Scientist: The target is a helix-turn-helix protein from Alphaproteobacteria, possibly a single domain of it: MTDQDAEAVLGRIPGRLKEARQAQGLSLDAVAKLSGVSRSMVSQIERGESNPTVATLWNLTRALQVDFAGLLALDAPRRAIEVIRADQAPTITGHGRGCHITILSEPEKVGQYEVYDIRFEPDGALESEAHGPGAREHLTVLEGALAVRSGETEELLRPGDTARYAADLAHAIRDAGEGARCFLIVETP

The starting design is a 64-residue minibinder: SKIKKIKELLKELKKNPLVETRVKIALLLMSAGFEYVGRLFLHVAPYDPDEAIKMVNDFLDKNQ

Structure prediction before any mutation:
Amino acid sequence: MTDQDAEAVLGRIPGRLKEARQAQGLSLDAVAKLSGVSRSMVSQIERGESNPTVATLWNLTRALQVDFAGLLALDAPRRAIEVIRADQAPTITGHGRGCHITILSEPEKVGQYEVYDIRFEPDGALESEAHGPGAREHLTVLEGALAVRSGETEELLRPGDTARYAADLAHAIRDAGEGARCFLIVETP
Amino acid sequence: SKIKKIKELLKELKKNPLVETRVKIALLLMSAGFEYVGRLFLHVAPYDPDEAIKMVNDFLDKNQ
Repeated sequence: MTDQDAEAVLGRIPGRLKEARQAQGLSLDAVAKLSGVSRSMVSQIERGESNPTVATLWNLTRALQVDFAGLLALDAPRRAIEVIRADQAPTITGHGRGCHITILSEPEKVGQYEVYDIRFEPDGALESEAHGPGAREHLTVLEGALAVRSGETEELLRPGDTARYAADLAHAIRDAGEGARCFLIVETP
Repeated sequence: SKIKKIKELLKELKKNPLVETRVKIALLLMSAGFEYVGRLFLHVAPYDPDEAIKMVNDFLDKNQ
């Protein structure tokens, strides 16, 4: 990021923050309480009288429930079809045993609605503690066989099978063959 | 290069988890053409910074 790019981005922030606050019907006091940023600082930033730190901006975007990248105007306008190319999706390893978890989630919905492509090596397993109240998972097996446990109940799944289960209690997914692959959706109200 | 700078900042974030460093990493990722990974990093890092750092390092290693 060049200095010129940063200045252009920062110059748009006062107006965008004010618009976001007003769109949600929030007072300066309410934003201050939610963000941990003083009321006077919120007011100064909105009037363009103070240059906020990155930390301050982050706290404000969380309080205003706005996308940080969108605040900085780095996103292209939303297209009718958003495409994430396969080589652009990151894969997490080291979570669980023998699991390769490719993240397909909408970034803005991380923590609420998450989508994964999970590949299990032979004997691979992913054990999870309870998610938030009312959390549920939807799992569809694409390759191989998986055993899914939710609380005290366990089911064996084969390619094409779909399981839906409570995820606000301990749950696990384990390979039941010679490796497997599934799509997993985690929904937390 | 942007990738080299990103990797330096990831090491810095691990030692000193400043929000400024986190945002710089995301912006450099986006400017390097990795918009999705950059957006994911912004939303994952507050919940699990070590996982977010590993995610980006592994991604960059595969995309050299």

Where do they meet?

Colleague: Binder helix 2 lies against target residues including V54, W58, F68 and L72. Helices 3 and 4 cover the target's P90, I92, I103 and P107, a largely nonpolar surface with acidic residues nearby. All the structures and binding effects we discuss are computed, not measured.

Scientist: The first step is V37M, in binder helix 3, where the valine rests on target P90. Is this variant expected to bind less well than the starting design?

Colleague: Yes, it is predicted to bind far less well, so valine stays. The variant has no reliable docked pose, leaving no new contacts to interpret. Perhaps the space against P90 suits a compact side chain and cannot take a longer one.

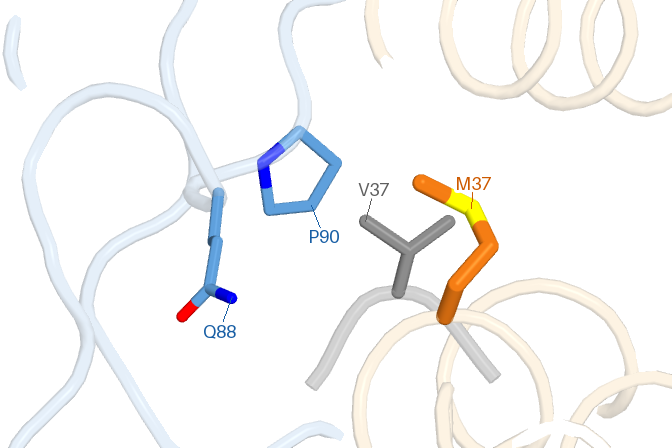
V37M near target Q88 and P90, with the old side chain in gray, the new one in orange and target residues in blue. Dashes in these pictures mark polar contacts in a single prediction; a bond that most other predictions lack is treated as absent in the text.

Scientist: Next door, binder Y36 touches target I84, A89, P90, I103, L104 and P107, and hydrogen-bonds to the backbone of I103, L104 and S105. Do the predictions make Y36N worth synthesizing for tighter binding?

Colleague: No, it is predicted to bind far worse and is dropped. Its placement on the target is uncertain. Asparagine can form hydrogen bonds, but it is probably too short to reach that backbone, and it has no ring to fill the site.

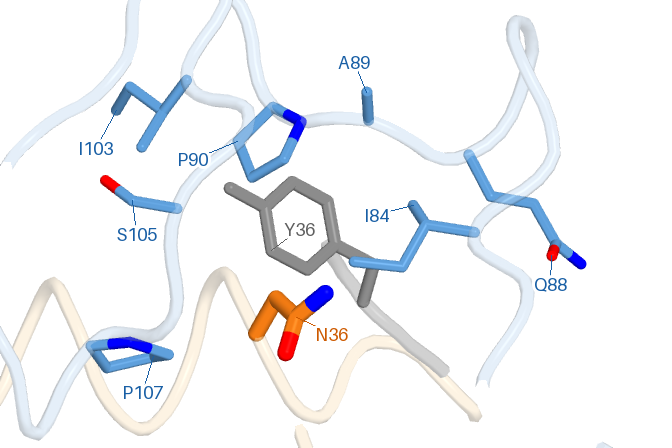
Y36N among target I84, A89, P90, I103, S105 and P107.

Scientist: In helix 4, binder E51 leans on target I92. Were the binder to carry E51L, how would it fare?

Colleague: Better than the start, by prediction, so this becomes the current lead. Leucine still meets I92, and binder K54 and M55 now touch it too. A hydrocarbon side chain is presumably a better neighbour for isoleucine than a carboxylate, which is costly to shield from water.

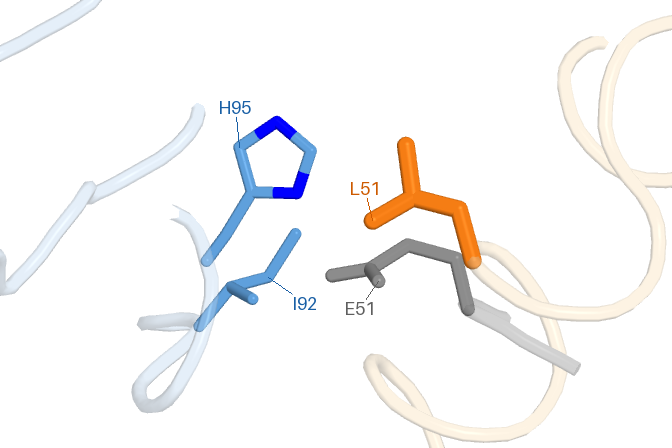
E51L beside target I92 and H95.

Scientist: Binder L40, in helix 3, sits against target P90, I103 and P107. Would L40Q be expected to compromise the binder's hold?

Colleague: Yes, the modelled hold is far weaker than the current lead's, and leucine is kept. No trustworthy pose emerges. My inference is that a polar amide fits poorly among nonpolar side chains that cannot satisfy its hydrogen bonds.

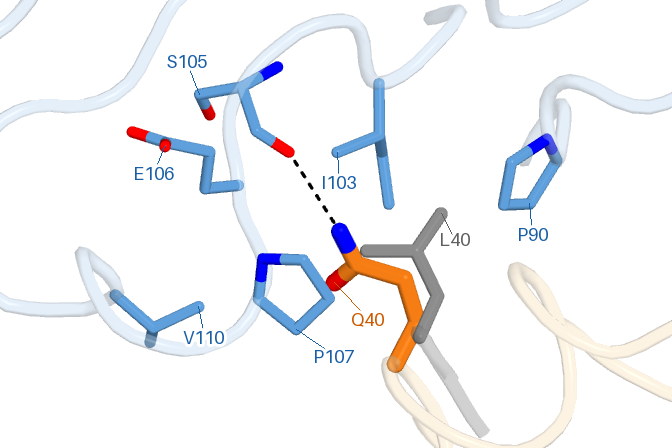
L40Q with target P90, I103, P107 and V110.

Scientist: Binder S31, in helix 2, only grazes target M1. Should we expect S31V to bind less well than the current lead?

Colleague: No, comparable binding is expected, and the mutation is not carried forward. Valine reaches target D5, but a small nonpolar group probably gains little from touching an aspartate.

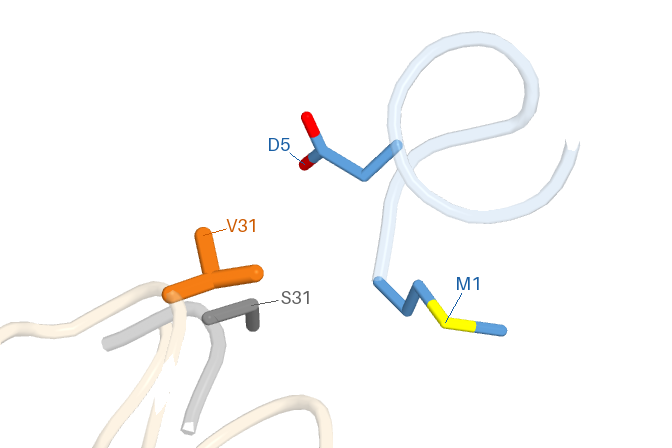
S31V near target M1 and D5.

Scientist: On the same helix, binder R22 makes no lasting contact with the target. If I want tighter predicted binding, is R22M worth making?

Colleague: Likely so. It is predicted to bind better and joins E51L in the current lead. Methionine settles on target V54 and F68, and the pose shifts. Binder P17 and V19 form backbone-to-backbone hydrogen bonds with target V54 and P52, respectively, and binder L18 meets target T53, while binder V23 leaves F68. Trading a charge for a nonpolar chain may let this end of the helix seat more closely.

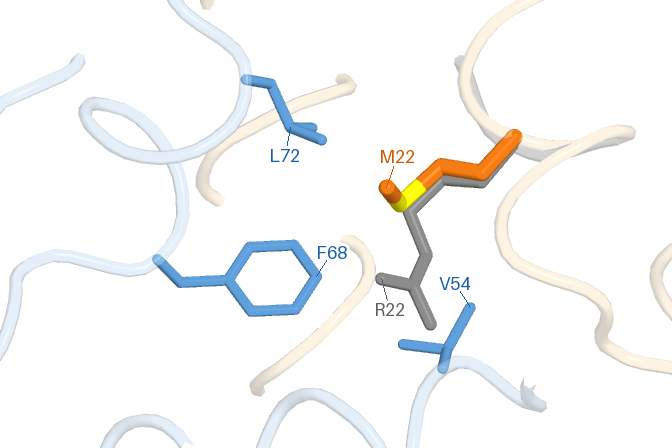
R22M with target V54, F68 and L72, the old binder laid onto the new pose.

Scientist: In that pose, binder S31 has no consistent partner on the target. How would S31E fare against the current lead?

Colleague: About on par in the prediction, so serine remains. Glutamate hydrogen-bonds to target T2 but also approaches the negative charge of target D5. The two effects may cancel, or, since valine also made little difference, this position may simply matter little.

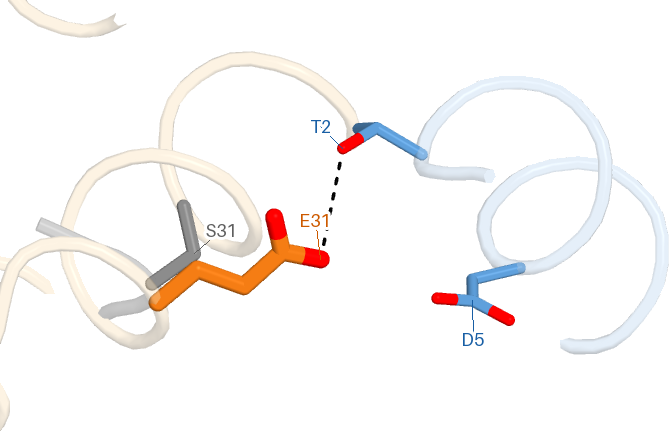
S31E beside target T2 and D5.

Scientist: Binder L40 still nestles against target P90, I103 and P107. Would L40F loosen the modelled grip?

Colleague: Yes, a weaker grip is predicted, and the mutation is left out. Phenylalanine keeps I103 and P107 and reaches target V110, but gives up P90. Binder Y36 loses its contact with target A89 and its hydrogen bond to the I103 backbone, and binder K24 comes off target A6. The ring seems bulky enough to disturb the surrounding fit.

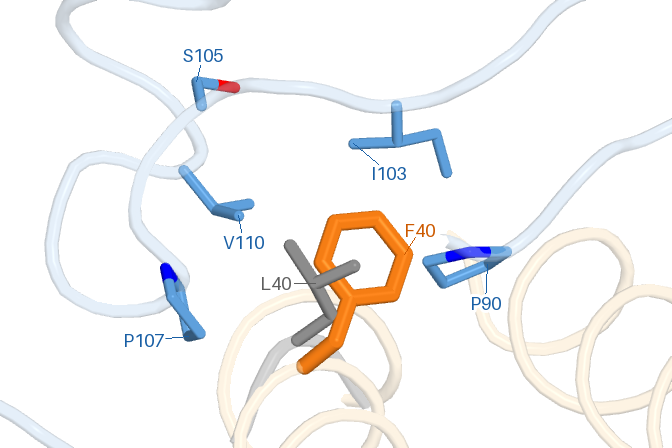
L40F among target P90, I103, P107 and V110.

Scientist: In the current lead, binder Y36 contacts target I84, A89, P90, L104 and P107 and bonds to the backbone from I103 to S105. Is Y36Q expected to bind less well?

Colleague: Yes, its predicted binding is weaker, so tyrosine stays. Glutamine touches only I84 and makes none of those hydrogen bonds. Binder H43 also loses a hydrogen bond to the target's P107 backbone. Both amides tried here suggest that the site needs tyrosine's combination of broad packing surface and long polar reach.

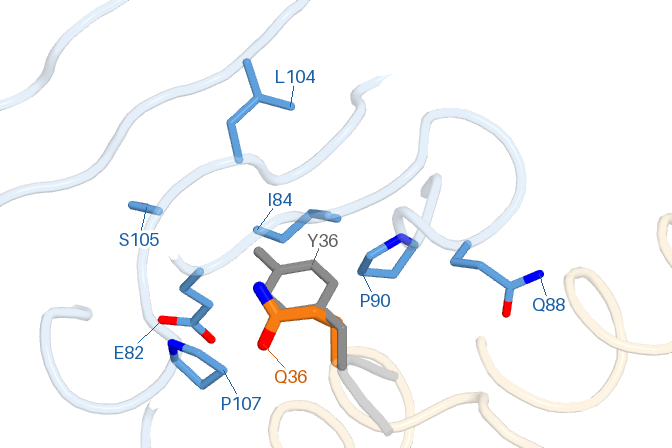
Y36Q with target I84, P90, L104, S105 and P107.

Scientist: Binder M22 lies on target V54 and F68. Going by predicted affinity, is M22L worth synthesizing?

Colleague: Probably not, as predicted binding is about the same, and the current lead keeps methionine. Leucine holds on to V54 but loses F68. That suggests the F68 contact is not essential to the earlier gain, and that being nonpolar, or just losing the arginine, counts for more.

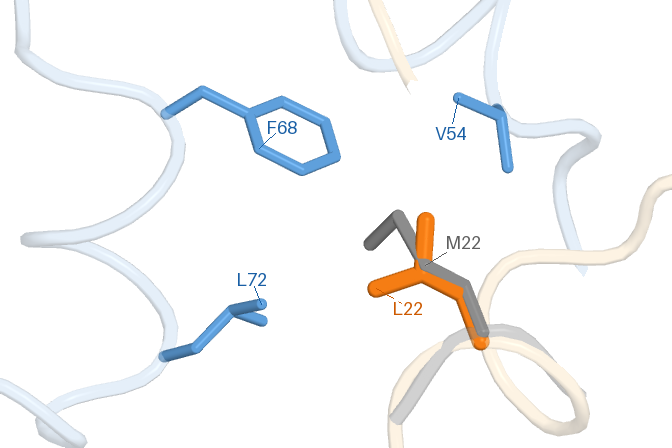
M22L near target V54, F68 and L72.

Scientist: Further along helix 2, binder L27 now touches target D5 and A6. How would a binder carrying L27V compare?

Colleague: It is expected to roughly match the current lead, which stays as it is. Valine touches only A6, and binder K24 loses both its salt bridge to target D3 and its contact with A6. These interactions near the target's N-terminus apparently contribute little.

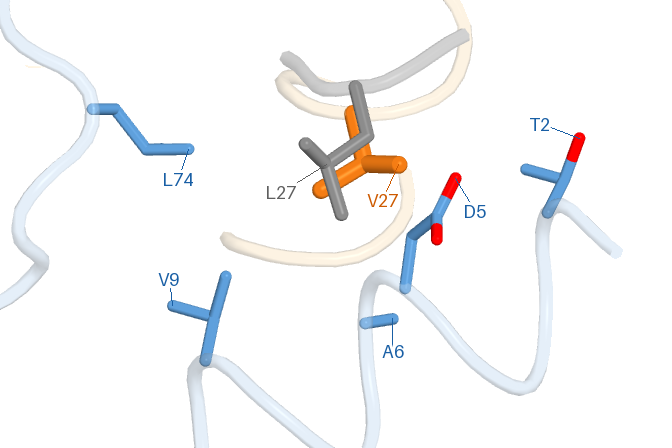
L27V with target T2, D5, A6, V9 and L74.

Scientist: Back in helix 4, binder L51 rests against target I92. Would L51F compromise the predicted hold?

Colleague: Unlikely. The computed hold is much the same, and leucine is retained. Phenylalanine keeps I92 and adds target I103, though the extra contact brings no evident benefit. Either nonpolar side chain seems adequate to cover I92.

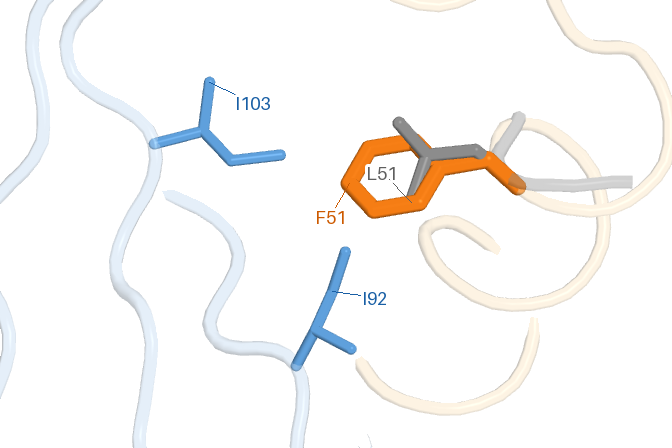
L51F beside target I92 and I103.

Scientist: Binder V44, in helix 3, just brushes target V110. Would you expect V44M to bind less well than the current lead?

Colleague: No, better binding is expected, and the current lead becomes R22M/V44M/E51L. Methionine lies against target I103 and V110, and binder L51 picks up target H95. The longer, flexible chain probably fills a nonpolar gap that valine cannot span.

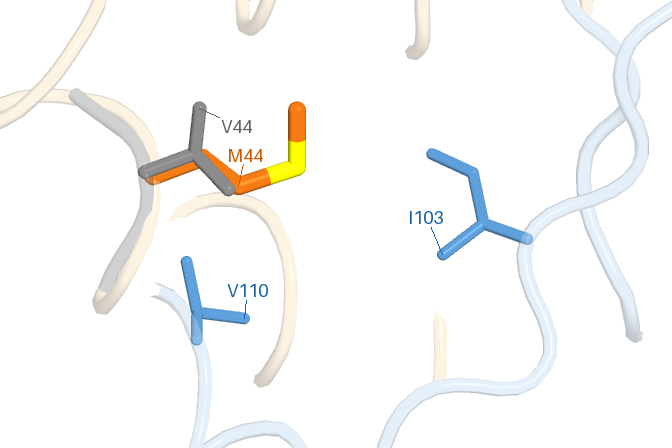
V44M with target I103 and V110.

Scientist: With that in place, binder L40 continues to contact target P90, I103 and P107. Do the predictions make L40A worth trying for a tighter complex?

Colleague: No, predicted binding is far worse, so leucine stays. Alanine touches both prolines but not I103. Binder Y36 gains packing and a hydrogen bond with target E82, while losing A89 and its bonds to the I103 and L104 backbone. Binder M44 picks up target I92. Alanine likely leaves a hollow that these rearrangements cannot make up for. Taken with glutamine and phenylalanine, it points to a need for both leucine's size and its nonpolar character.

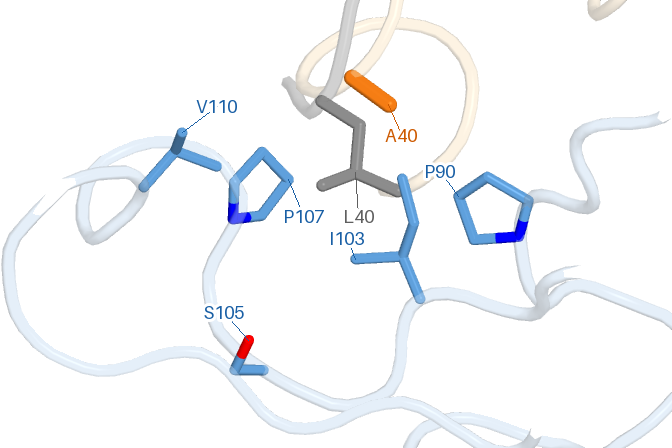
L40A among target P90, I103, P107 and V110.

Scientist: One turn along, binder H43 touches target A69, P107, E108 and V110, and hydrogen-bonds to D75 and the P107 backbone. Were the binder to carry H43L, how would it do?

Colleague: Worse than the current lead, according to the prediction, so histidine is kept. Leucine still meets A69, P107 and E108, but V110 and the hydrogen bonds are gone. Binder V23 and Y47 gain target L10 and V110, respectively, while binder L51 loses target H95. This partly acidic spot probably favors a side chain that can donate hydrogen bonds as well as pack.

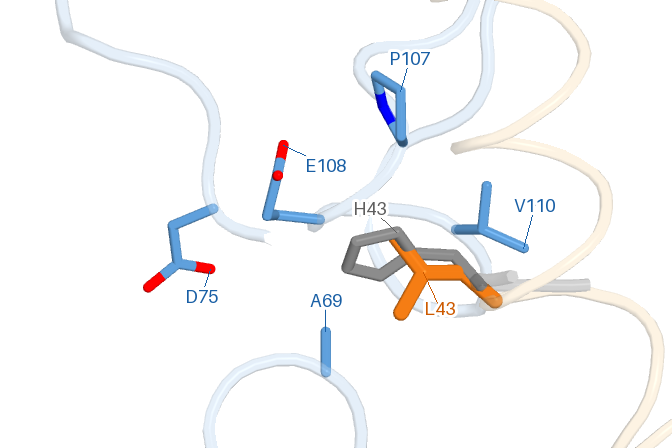
H43L with target A69, D75, P107, E108 and V110.

Scientist: In the current lead, binder L27 lies against target T2, D5 and A6. Would L27H be expected to weaken the hold?

Colleague: Probably not. The modelled hold is about equal, and the mutation is not adopted. Histidine touches target A6 and L74, and binder V23 gains target L10. Binder K24 loses its salt bridge to target D3, and binder F59 loses target A89. As with valine, position 27 appears tolerant.

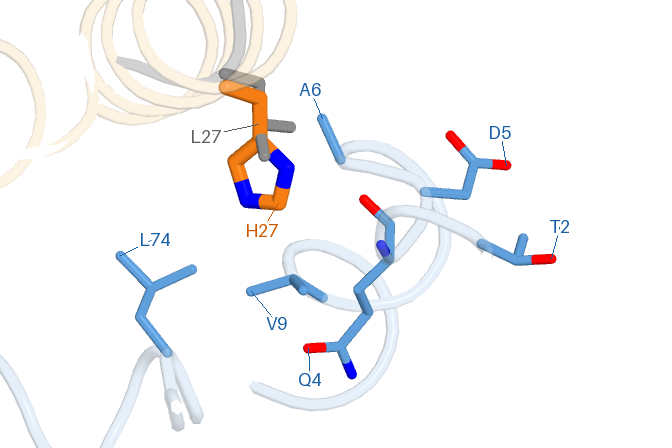
L27H near target T2, D5, A6 and L74.

Scientist: Which design comes out best overall?

Colleague: R22M/V44M/E51L, which is predicted to bind far better than the start and has a confidently modelled interface: SKIKKIKELLKELKKNPLVETMVKIALLLMSAGFEYVGRLFLHMAPYDPDLAIKMVNDFLDKNQ

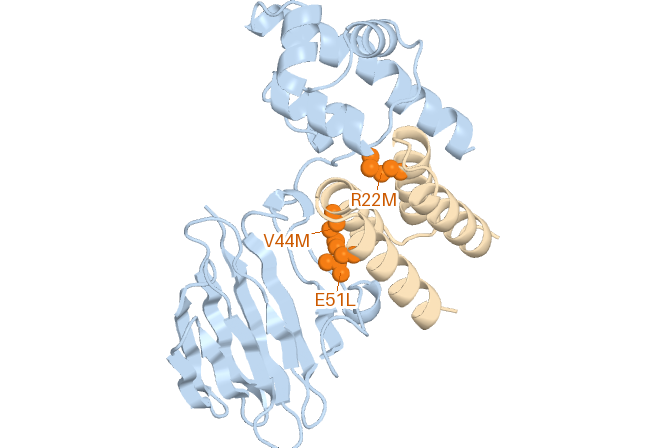
The whole final complex, with the target in pale blue, the binder in pale orange and the R22M/V44M/E51L side chains as orange spheres.

Scientist: So what does this target want from a binder?

Colleague: The predictions favor a closely fitted helix 3. That means binder tyrosine at 36 to pack and to bond with the target backbone, compact valine at 37 against target P90, leucine at 40 among target P90, I103 and P107, and histidine at 43 to bond with target D75 and the P107 backbone.

Around that core, they favor nonpolar side chains that reach nonpolar target surface: methionine or leucine at binder 22 for V54, methionine at 44 for I103 and V110, and leucine or phenylalanine at 51 for I92. The mutations tried at binder 27 and 31 make little predicted difference. The predictions argue against amides at 36, methionine at 37, a polar, much smaller or bulkier residue at 40, and giving up the hydrogen bonds at 43.